# Fitting a nanobody to the helices of a nodulation protein

The target is a nodulation protein from the Rhizobium/Agrobacterium group. Every structure and binding effect described here is inferred by computation, not observed in an experiment.

Target sequence: MSIVGRLISRFPHRELPIRRLLAQSAEFRAVCADYEEALAAMRHWQATNCDAKAKEYGAFASELEAEIVRMLDLSTEPKP

Starting nanobody: QVQLQESGGGLVQAGGSLRLSCAASGYTDSINIMGWYRQAPGKEREFVAAIARAGSTNYADSVKGRFTISRDNAKNTVYLQMNSLKPEDTAVYYCAALDLSDDAYEYWGQGTQVTVSS

Backbone model:
């Protein structure tokens, strides 16, 4: 699943701001890459039955998700 | 291969501060998440803090509010600022880096001793 597909699946009412930030913001792309890495790590440790590490990277993915939401929210605020 | 070198450990009184550094060298392009773990004698190695390339962080509950992880991507270096140190923070602190490019692999430093005296 692509990063854009994953984000739209996770935040289905945010498609336009997601696509806009992915196109326009290197910072947003970097945070999204970090998010994908944390998810990949979590899945790896789940698959090898390392529950503590899977929980650690799951928590990290949740922190990154919160940052993505903050960036999306800021992108929709009016410019004075 | 990736090499991790920790520095900054030492002896400090309770309530004091230390700053650890971890410099990464070698083939670091595939390294995104780096972090700190610690191991006290007779105990299992435990997670302390992690940081991703864009700067997002995650902390163990036992260190939240006292420890701050940061990184300088230009230097491939990660820092751990440890404040309000307690005797129970005494441990060997290890830097770790996760590489998921082919198979998952964790690189570990050799560790730096932190001793907190009362």

Numbering runs sequentially along each chain rather than following an antibody scheme.

The nanobody sits against a helical surface. Its CDR1 and CDR2 loops gather around target D34, E37 and F60, while CDR3 reaches target A40, A41, H44, W45 and Y57. Its framework joins in, with Y37 hydrogen bonding to target K53 and E56.

Each step makes substitutions in the template, the best design so far, which changes only when a variant beats it.

## 1. Positions 54 and 98

The first substitutions are A to S at position 54 and L to F at position 98. Binder A54 lies against target A30 and V31, its backbone hydrogen bonding to D34, while binder L98 touches target A41 and Y57.

The variant comes out far behind in the prediction, with no reliable pose. Either added polarity or added bulk could be responsible.

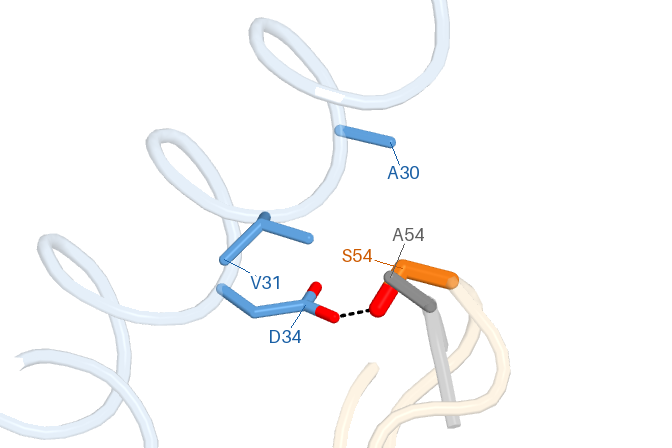
A to S at position 54 near target A30, V31 and D34, with the old side chain gray, the new one orange and target residues blue. Each close-up shows one of several predicted models, with close polar atoms joined by dashes; the text counts only contacts that most of the models share.

## 2. Position 33

Next is I to Y at position 33, where the isoleucine nestles among target E37, A38, Y57 and F60.

The prediction puts this far behind and finds no convincing placement. The larger ring may be hard to accommodate in this template.

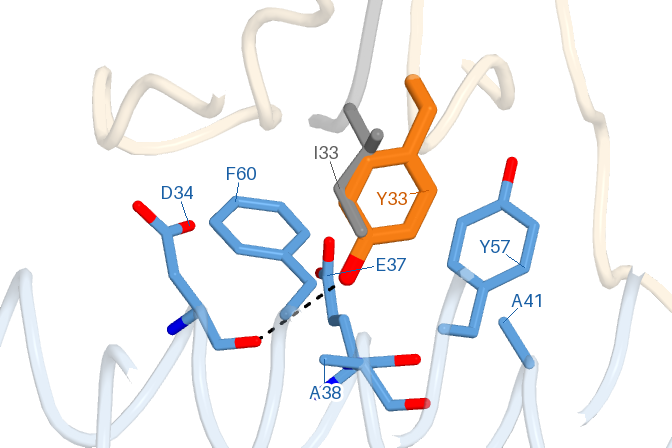
I to Y at position 33, among target D34, E37, A38, Y57 and F60.

## 3. Positions 32 and 58

This step pairs N to S at position 32 with N to F at position 58. The first asparagine hydrogen bonds to target D34 and touches E37; the second rests on target F60.

The pair comes out ahead in the prediction and becomes the template. Binder S32 keeps only the E37 contact, but F58 spreads across target A59, F60 and E63, and binder R53 gains a salt bridge to target E37. Broader packing may help, though neither substitution can claim the credit alone.

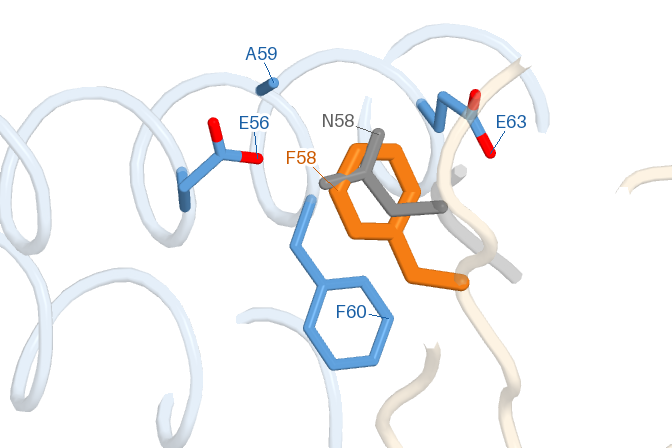
N to F at position 58, beside target E56, A59, F60 and E63.

## 4. Position 100

Here the substitution is L to M at position 100, whose leucine covers target E37, A40 and A41.

The prediction has it about level. Methionine retains only A40, suggesting some leeway in this packing.

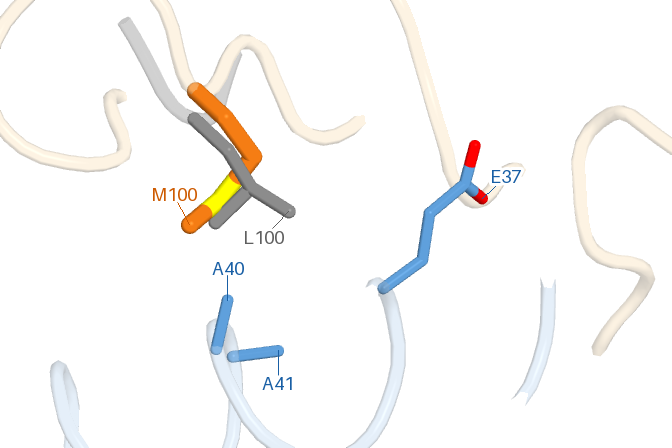
L to M at position 100, facing target E37, A40 and A41.

## 5. Positions 54 and 58

A to P at position 54 accompanies F to L at position 58. The alanine touches target A30 and bonds to D34 through its backbone; the phenylalanine covers target A59, F60 and E63.

This variant falls far behind in the prediction and lacks a dependable pose. Proline has no backbone NH to offer D34, a possible cause, although the leucine may also contribute.

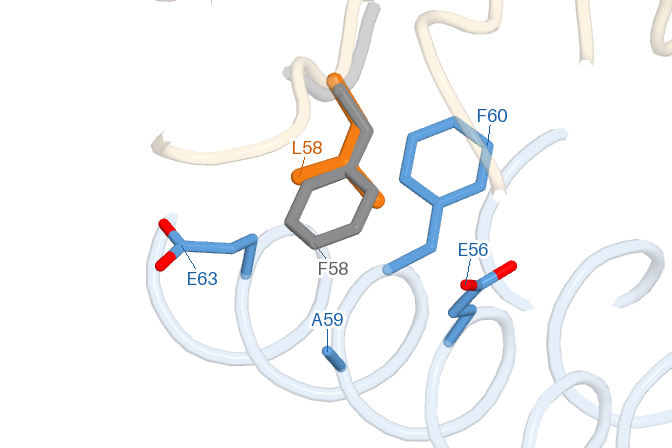
F to L at position 58, near target E56, A59, F60 and E63.

## 6. Positions 52 and 106

The substitutions are A to Y at position 52 and E to Y at position 106. Binder A52 meets target D34 and F60, while binder E106 touches target W45 and forms a salt bridge with K53.

They come out far behind in the prediction. Binder Y52 adds contacts with target E37 and A38, and Y106 hydrogen bonds to target Y57, but the salt bridge disappears. That loss, or crowding at position 52, may outweigh the gains.

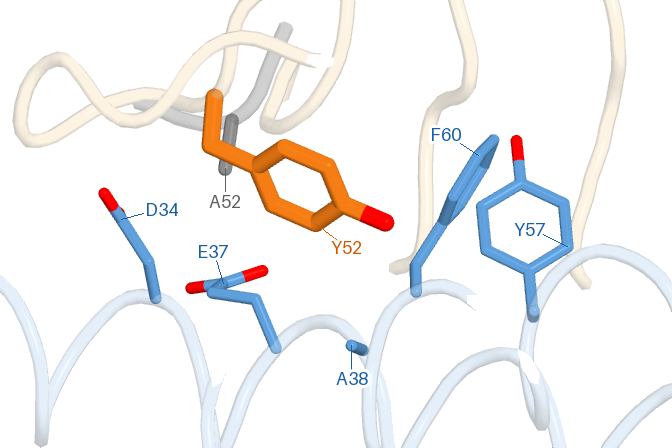
A to Y at position 52, among target D34, E37, A38, Y57 and F60.

## 7. Positions 56 and 58

Now come S to G at position 56 and F to R at position 58. The serine hydrogen bonds to target D34 and touches F60 and L64; the phenylalanine lies over target A59, F60 and E63.

The predicted result is roughly a tie. Glycine keeps only a backbone bond to D34, while arginine preserves the ring's contacts and forms a salt bridge with E63. Binder K64 loses its own bridge to that glutamate, so gains and losses may cancel.

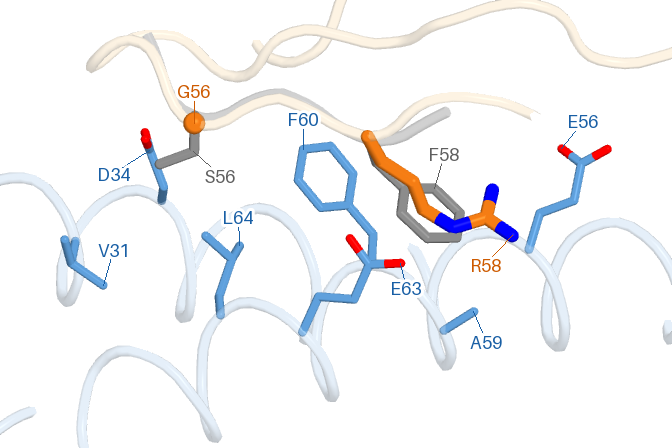
S to G at position 56 and F to R at position 58, near target D34, F60, E63 and L64.

## 8. Position 102

D to E at position 102 lengthens a CDR3 residue that has no consistent contact with the target.

It comes out about even in the prediction. Glutamate makes no lasting contact either and carries the same charge, which probably explains the indifference.

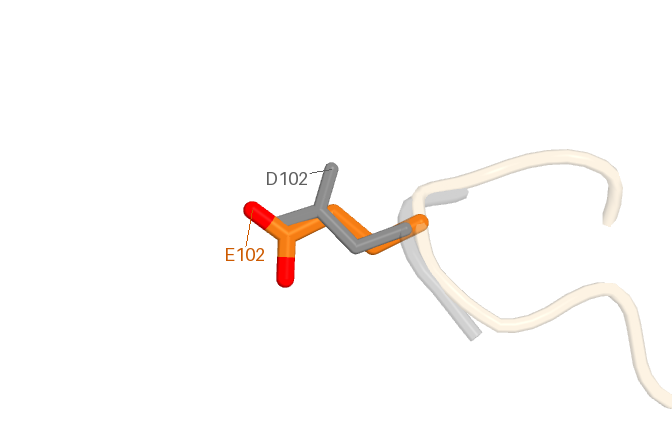
D to E at position 102, with no target residue close enough to draw.

## 9. Positions 58 and 104

F to N at position 58 is combined with A to P at position 104. The ring spans target A59, F60 and E63, and the alanine touches target H44.

The prediction places the variant about level. Asparagine keeps only F60, and proline maintains H44. The ring therefore seems dispensable here, unless the proline compensates.

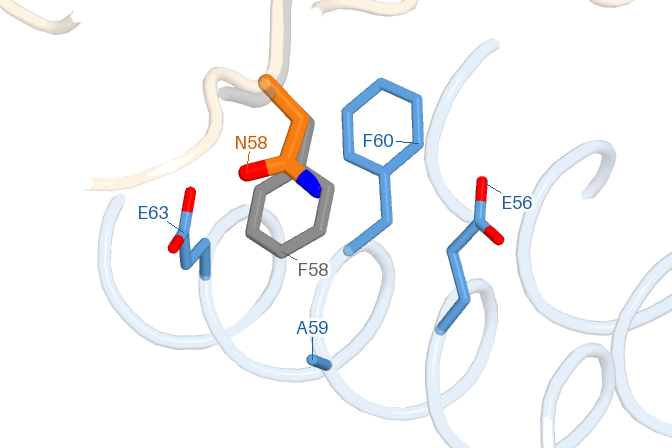
F to N at position 58, beside target E56, A59, F60 and E63.

## 10. Positions 52 and 56

This step makes A to K at position 52 and S to N at position 56. Both original residues touch target D34 and F60, and the serine also hydrogen bonds to D34 and reaches L64.

The variant lands far behind in the prediction, without a trustworthy pose. Lysine might complement the nearby acids, but there may be too little room for it.

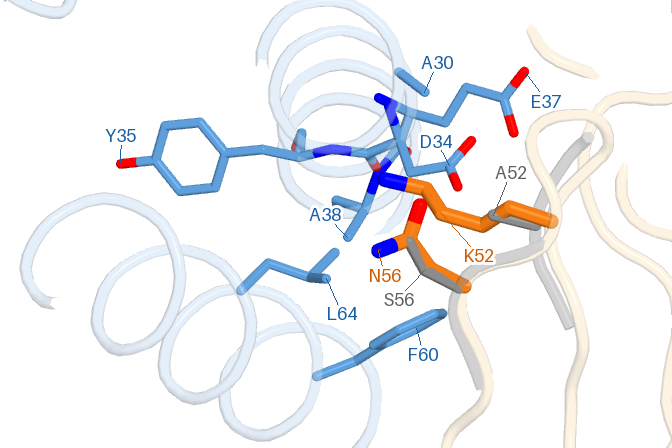
A to K at position 52 and S to N at position 56, laid onto the template's pose near target D34, E37 and F60.

## 11. Positions 58 and 100

F to L at position 58 joins L to Y at position 100. The old residues cover target A59, F60 and E63, and target E37, A40 and A41, respectively.

Together they come out far behind in the prediction. Binder L58 lets go of E63, Y100 keeps only E37, and binder R53 loses its bonds to target E37. Poorer packing at either site could be the cause.

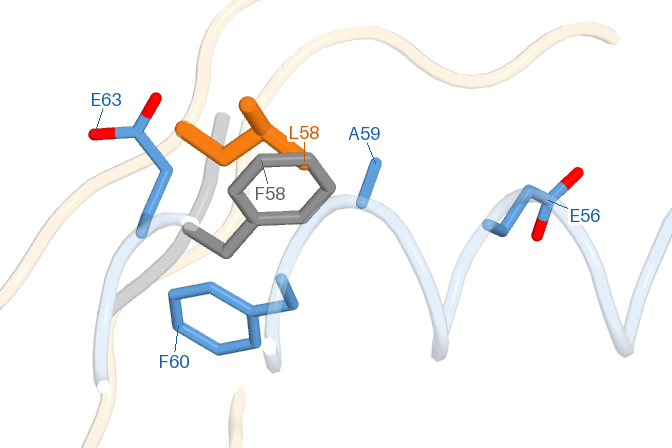
F to L at position 58, facing target E56, A59, F60 and E63.

## 12. Positions 58 and 100 again

The same residues, over target F60 and A40 respectively, now undergo F to P at position 58 and L to V at position 100.

The prediction leaves this pair far behind, with no settled pose. Proline may distort the binder's strand, or valine may be too short.

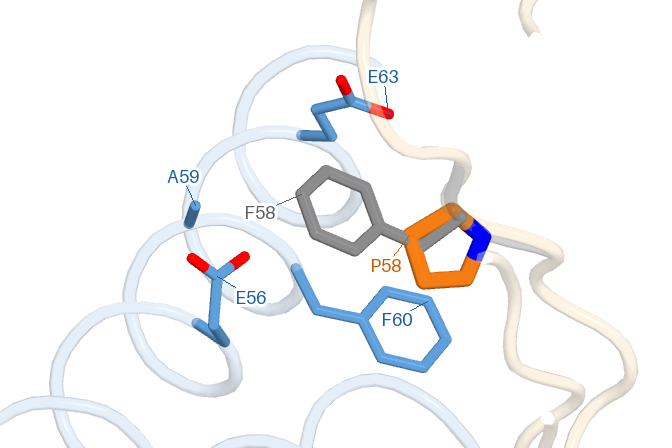
F to P at position 58, laid onto the template's pose near target E56, A59, F60 and E63.

## 13. Positions 52 and 55

A to H at position 52 comes with G to Y at position 55. The alanine touches target D34 and F60, and the glycine's backbone hydrogen bonds to D34.

This comes out far behind in the prediction and yields no credible pose. The rings may crowd the CDR2 turn, which could also depend on glycine's flexibility.

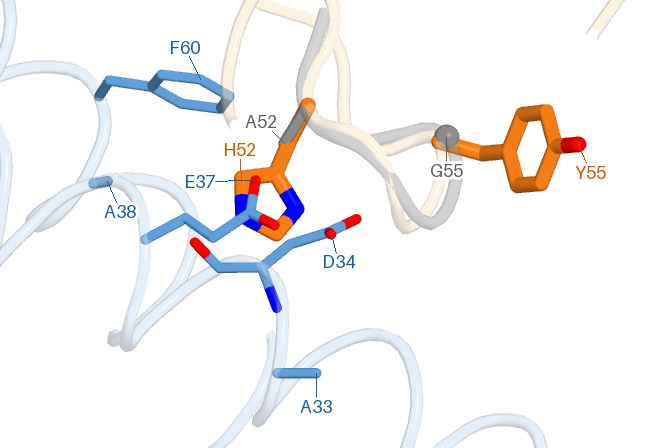
A to H at position 52 and G to Y at position 55, laid onto the template's pose near target D34, E37 and F60.

## 14. Position 32

The substitution is S to R at position 32, where serine touches only target E37.

Arginine comes out ahead in the prediction and enters the template. It forms a salt bridge with target D34, hydrogen bonds to the backbone of A30, and lies along A33 and E37. A long, positive side chain appears to suit this acidic patch, even though binder R53 gives up its bridge to E37.

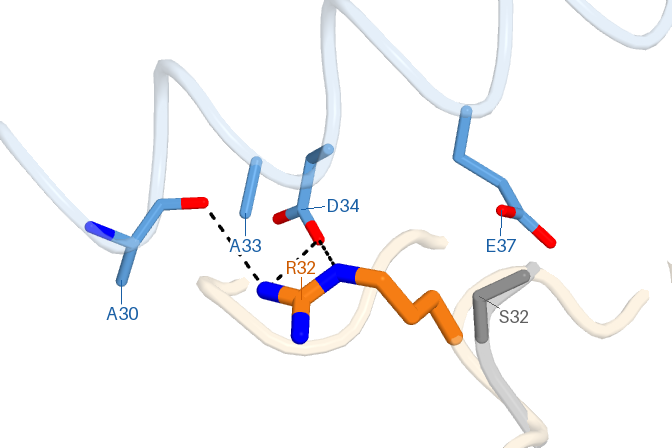
S to R at position 32 near target A30, A33, D34 and E37, with the earlier binder laid onto the variant's pose.

## 15. Positions 30 and 53

Next are S to H at position 30 and R to Y at position 53. The serine only grazes target E37, and the arginine bonds to target D34 through its backbone.

The predicted standing is about unchanged. Both interactions persist, suggesting that neither side chain matters much in this template.

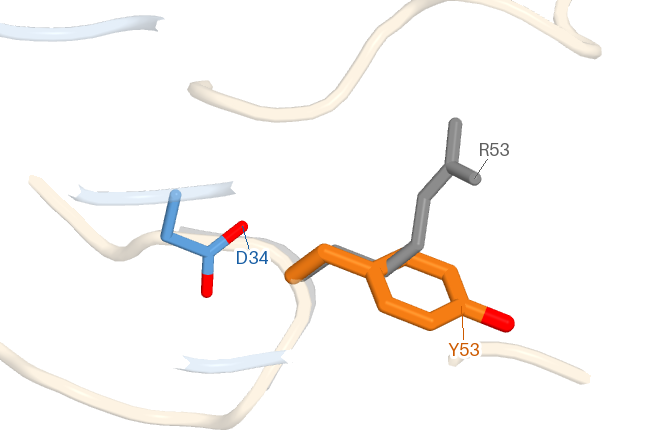
R to Y at position 53, beside target D34.

## 16. Positions 33 and 55

I to V at position 33 is paired with G to R at position 55. The isoleucine contacts target E37, A38, Y57 and F60, while the glycine now just brushes target D34.

The variant comes out far behind in the prediction. Valine retains only Y57. Binder R55 bonds to D34 through its backbone, but binder R32 loses its salt bridge and its bond to target A30. An underfilled pocket or a shifted loop could explain the drop.

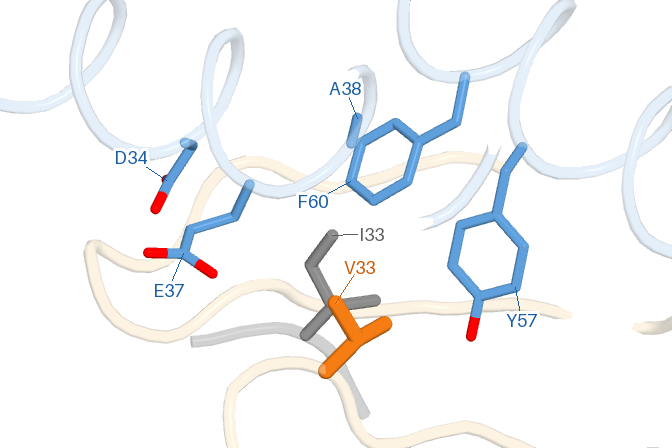
I to V at position 33, among target D34, E37, A38, Y57 and F60.

## 17. Positions 33 and 100

This step combines I to Y at position 33 with L to M at position 100. The isoleucine touches target E37, A38, Y57 and F60; the leucine, target E37, A40 and A41.

The combination comes out ahead in the prediction and becomes the template. Binder Y33 hydrogen bonds to the backbone of target D34 and lies against D34, E37, Y57 and F60, while M100 keeps the leucine's contacts.

Separately, in earlier templates, tyrosine came out far behind and methionine about level. The ring's fit may depend on binder R32, F58 or M100, but the contacts do not reveal which.

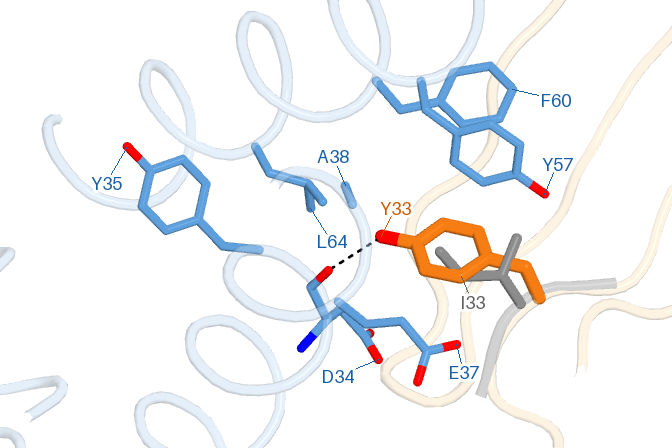
I to Y at position 33, surrounded by target D34, E37, A38, Y57 and F60.

## What this target wants

The best design carries R32, Y33, F58 and M100. It comes out far ahead of the start in the prediction, with a confidently modelled interface.

Final nanobody: QVQLQESGGGLVQAGGSLRLSCAASGYTDSIRYMGWYRQAPGKEREFVAAIARAGSTFYADSVKGRFTISRDNAKNTVYLQMNSLKPEDTAVYYCAALDMSDDAYEYWGQGTQVTVSS

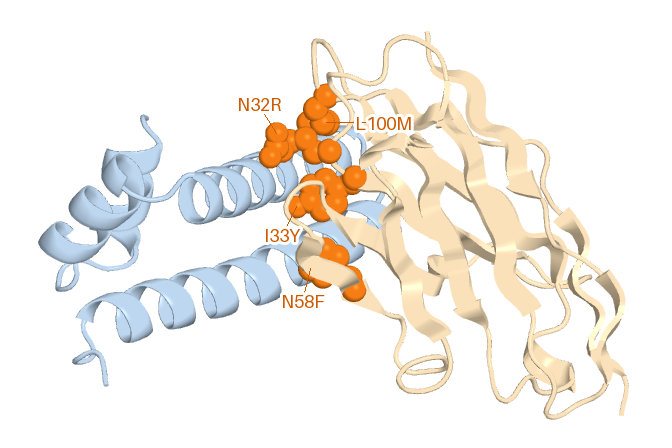
The final complex, with the target pale blue, the binder pale orange and side chains that differ from the start as orange spheres.

The predictions favor arginine at binder position 32, facing target D34; this is the one gain isolated to a single substitution. Position 33 suits a substantial side chain against target Y57 and F60, with tyrosine favored only in the later context. Position 58 accepts phenylalanine over target F60, though variants with arginine or asparagine hold level. Position 100 suits leucine or methionine beside target A40 and A41.

The best design also retains binder Y37, F47, L98 and E106, which meet the patch around target K53, E56 and Y57, with E106 supplying a salt bridge.

The predictions favor keeping binder A52, A54 and G55 near target D34. Every variant that enlarges one of them falls far behind, as does every variant with leucine or proline at position 58. All carry a second substitution, so these are cautions rather than firm rules.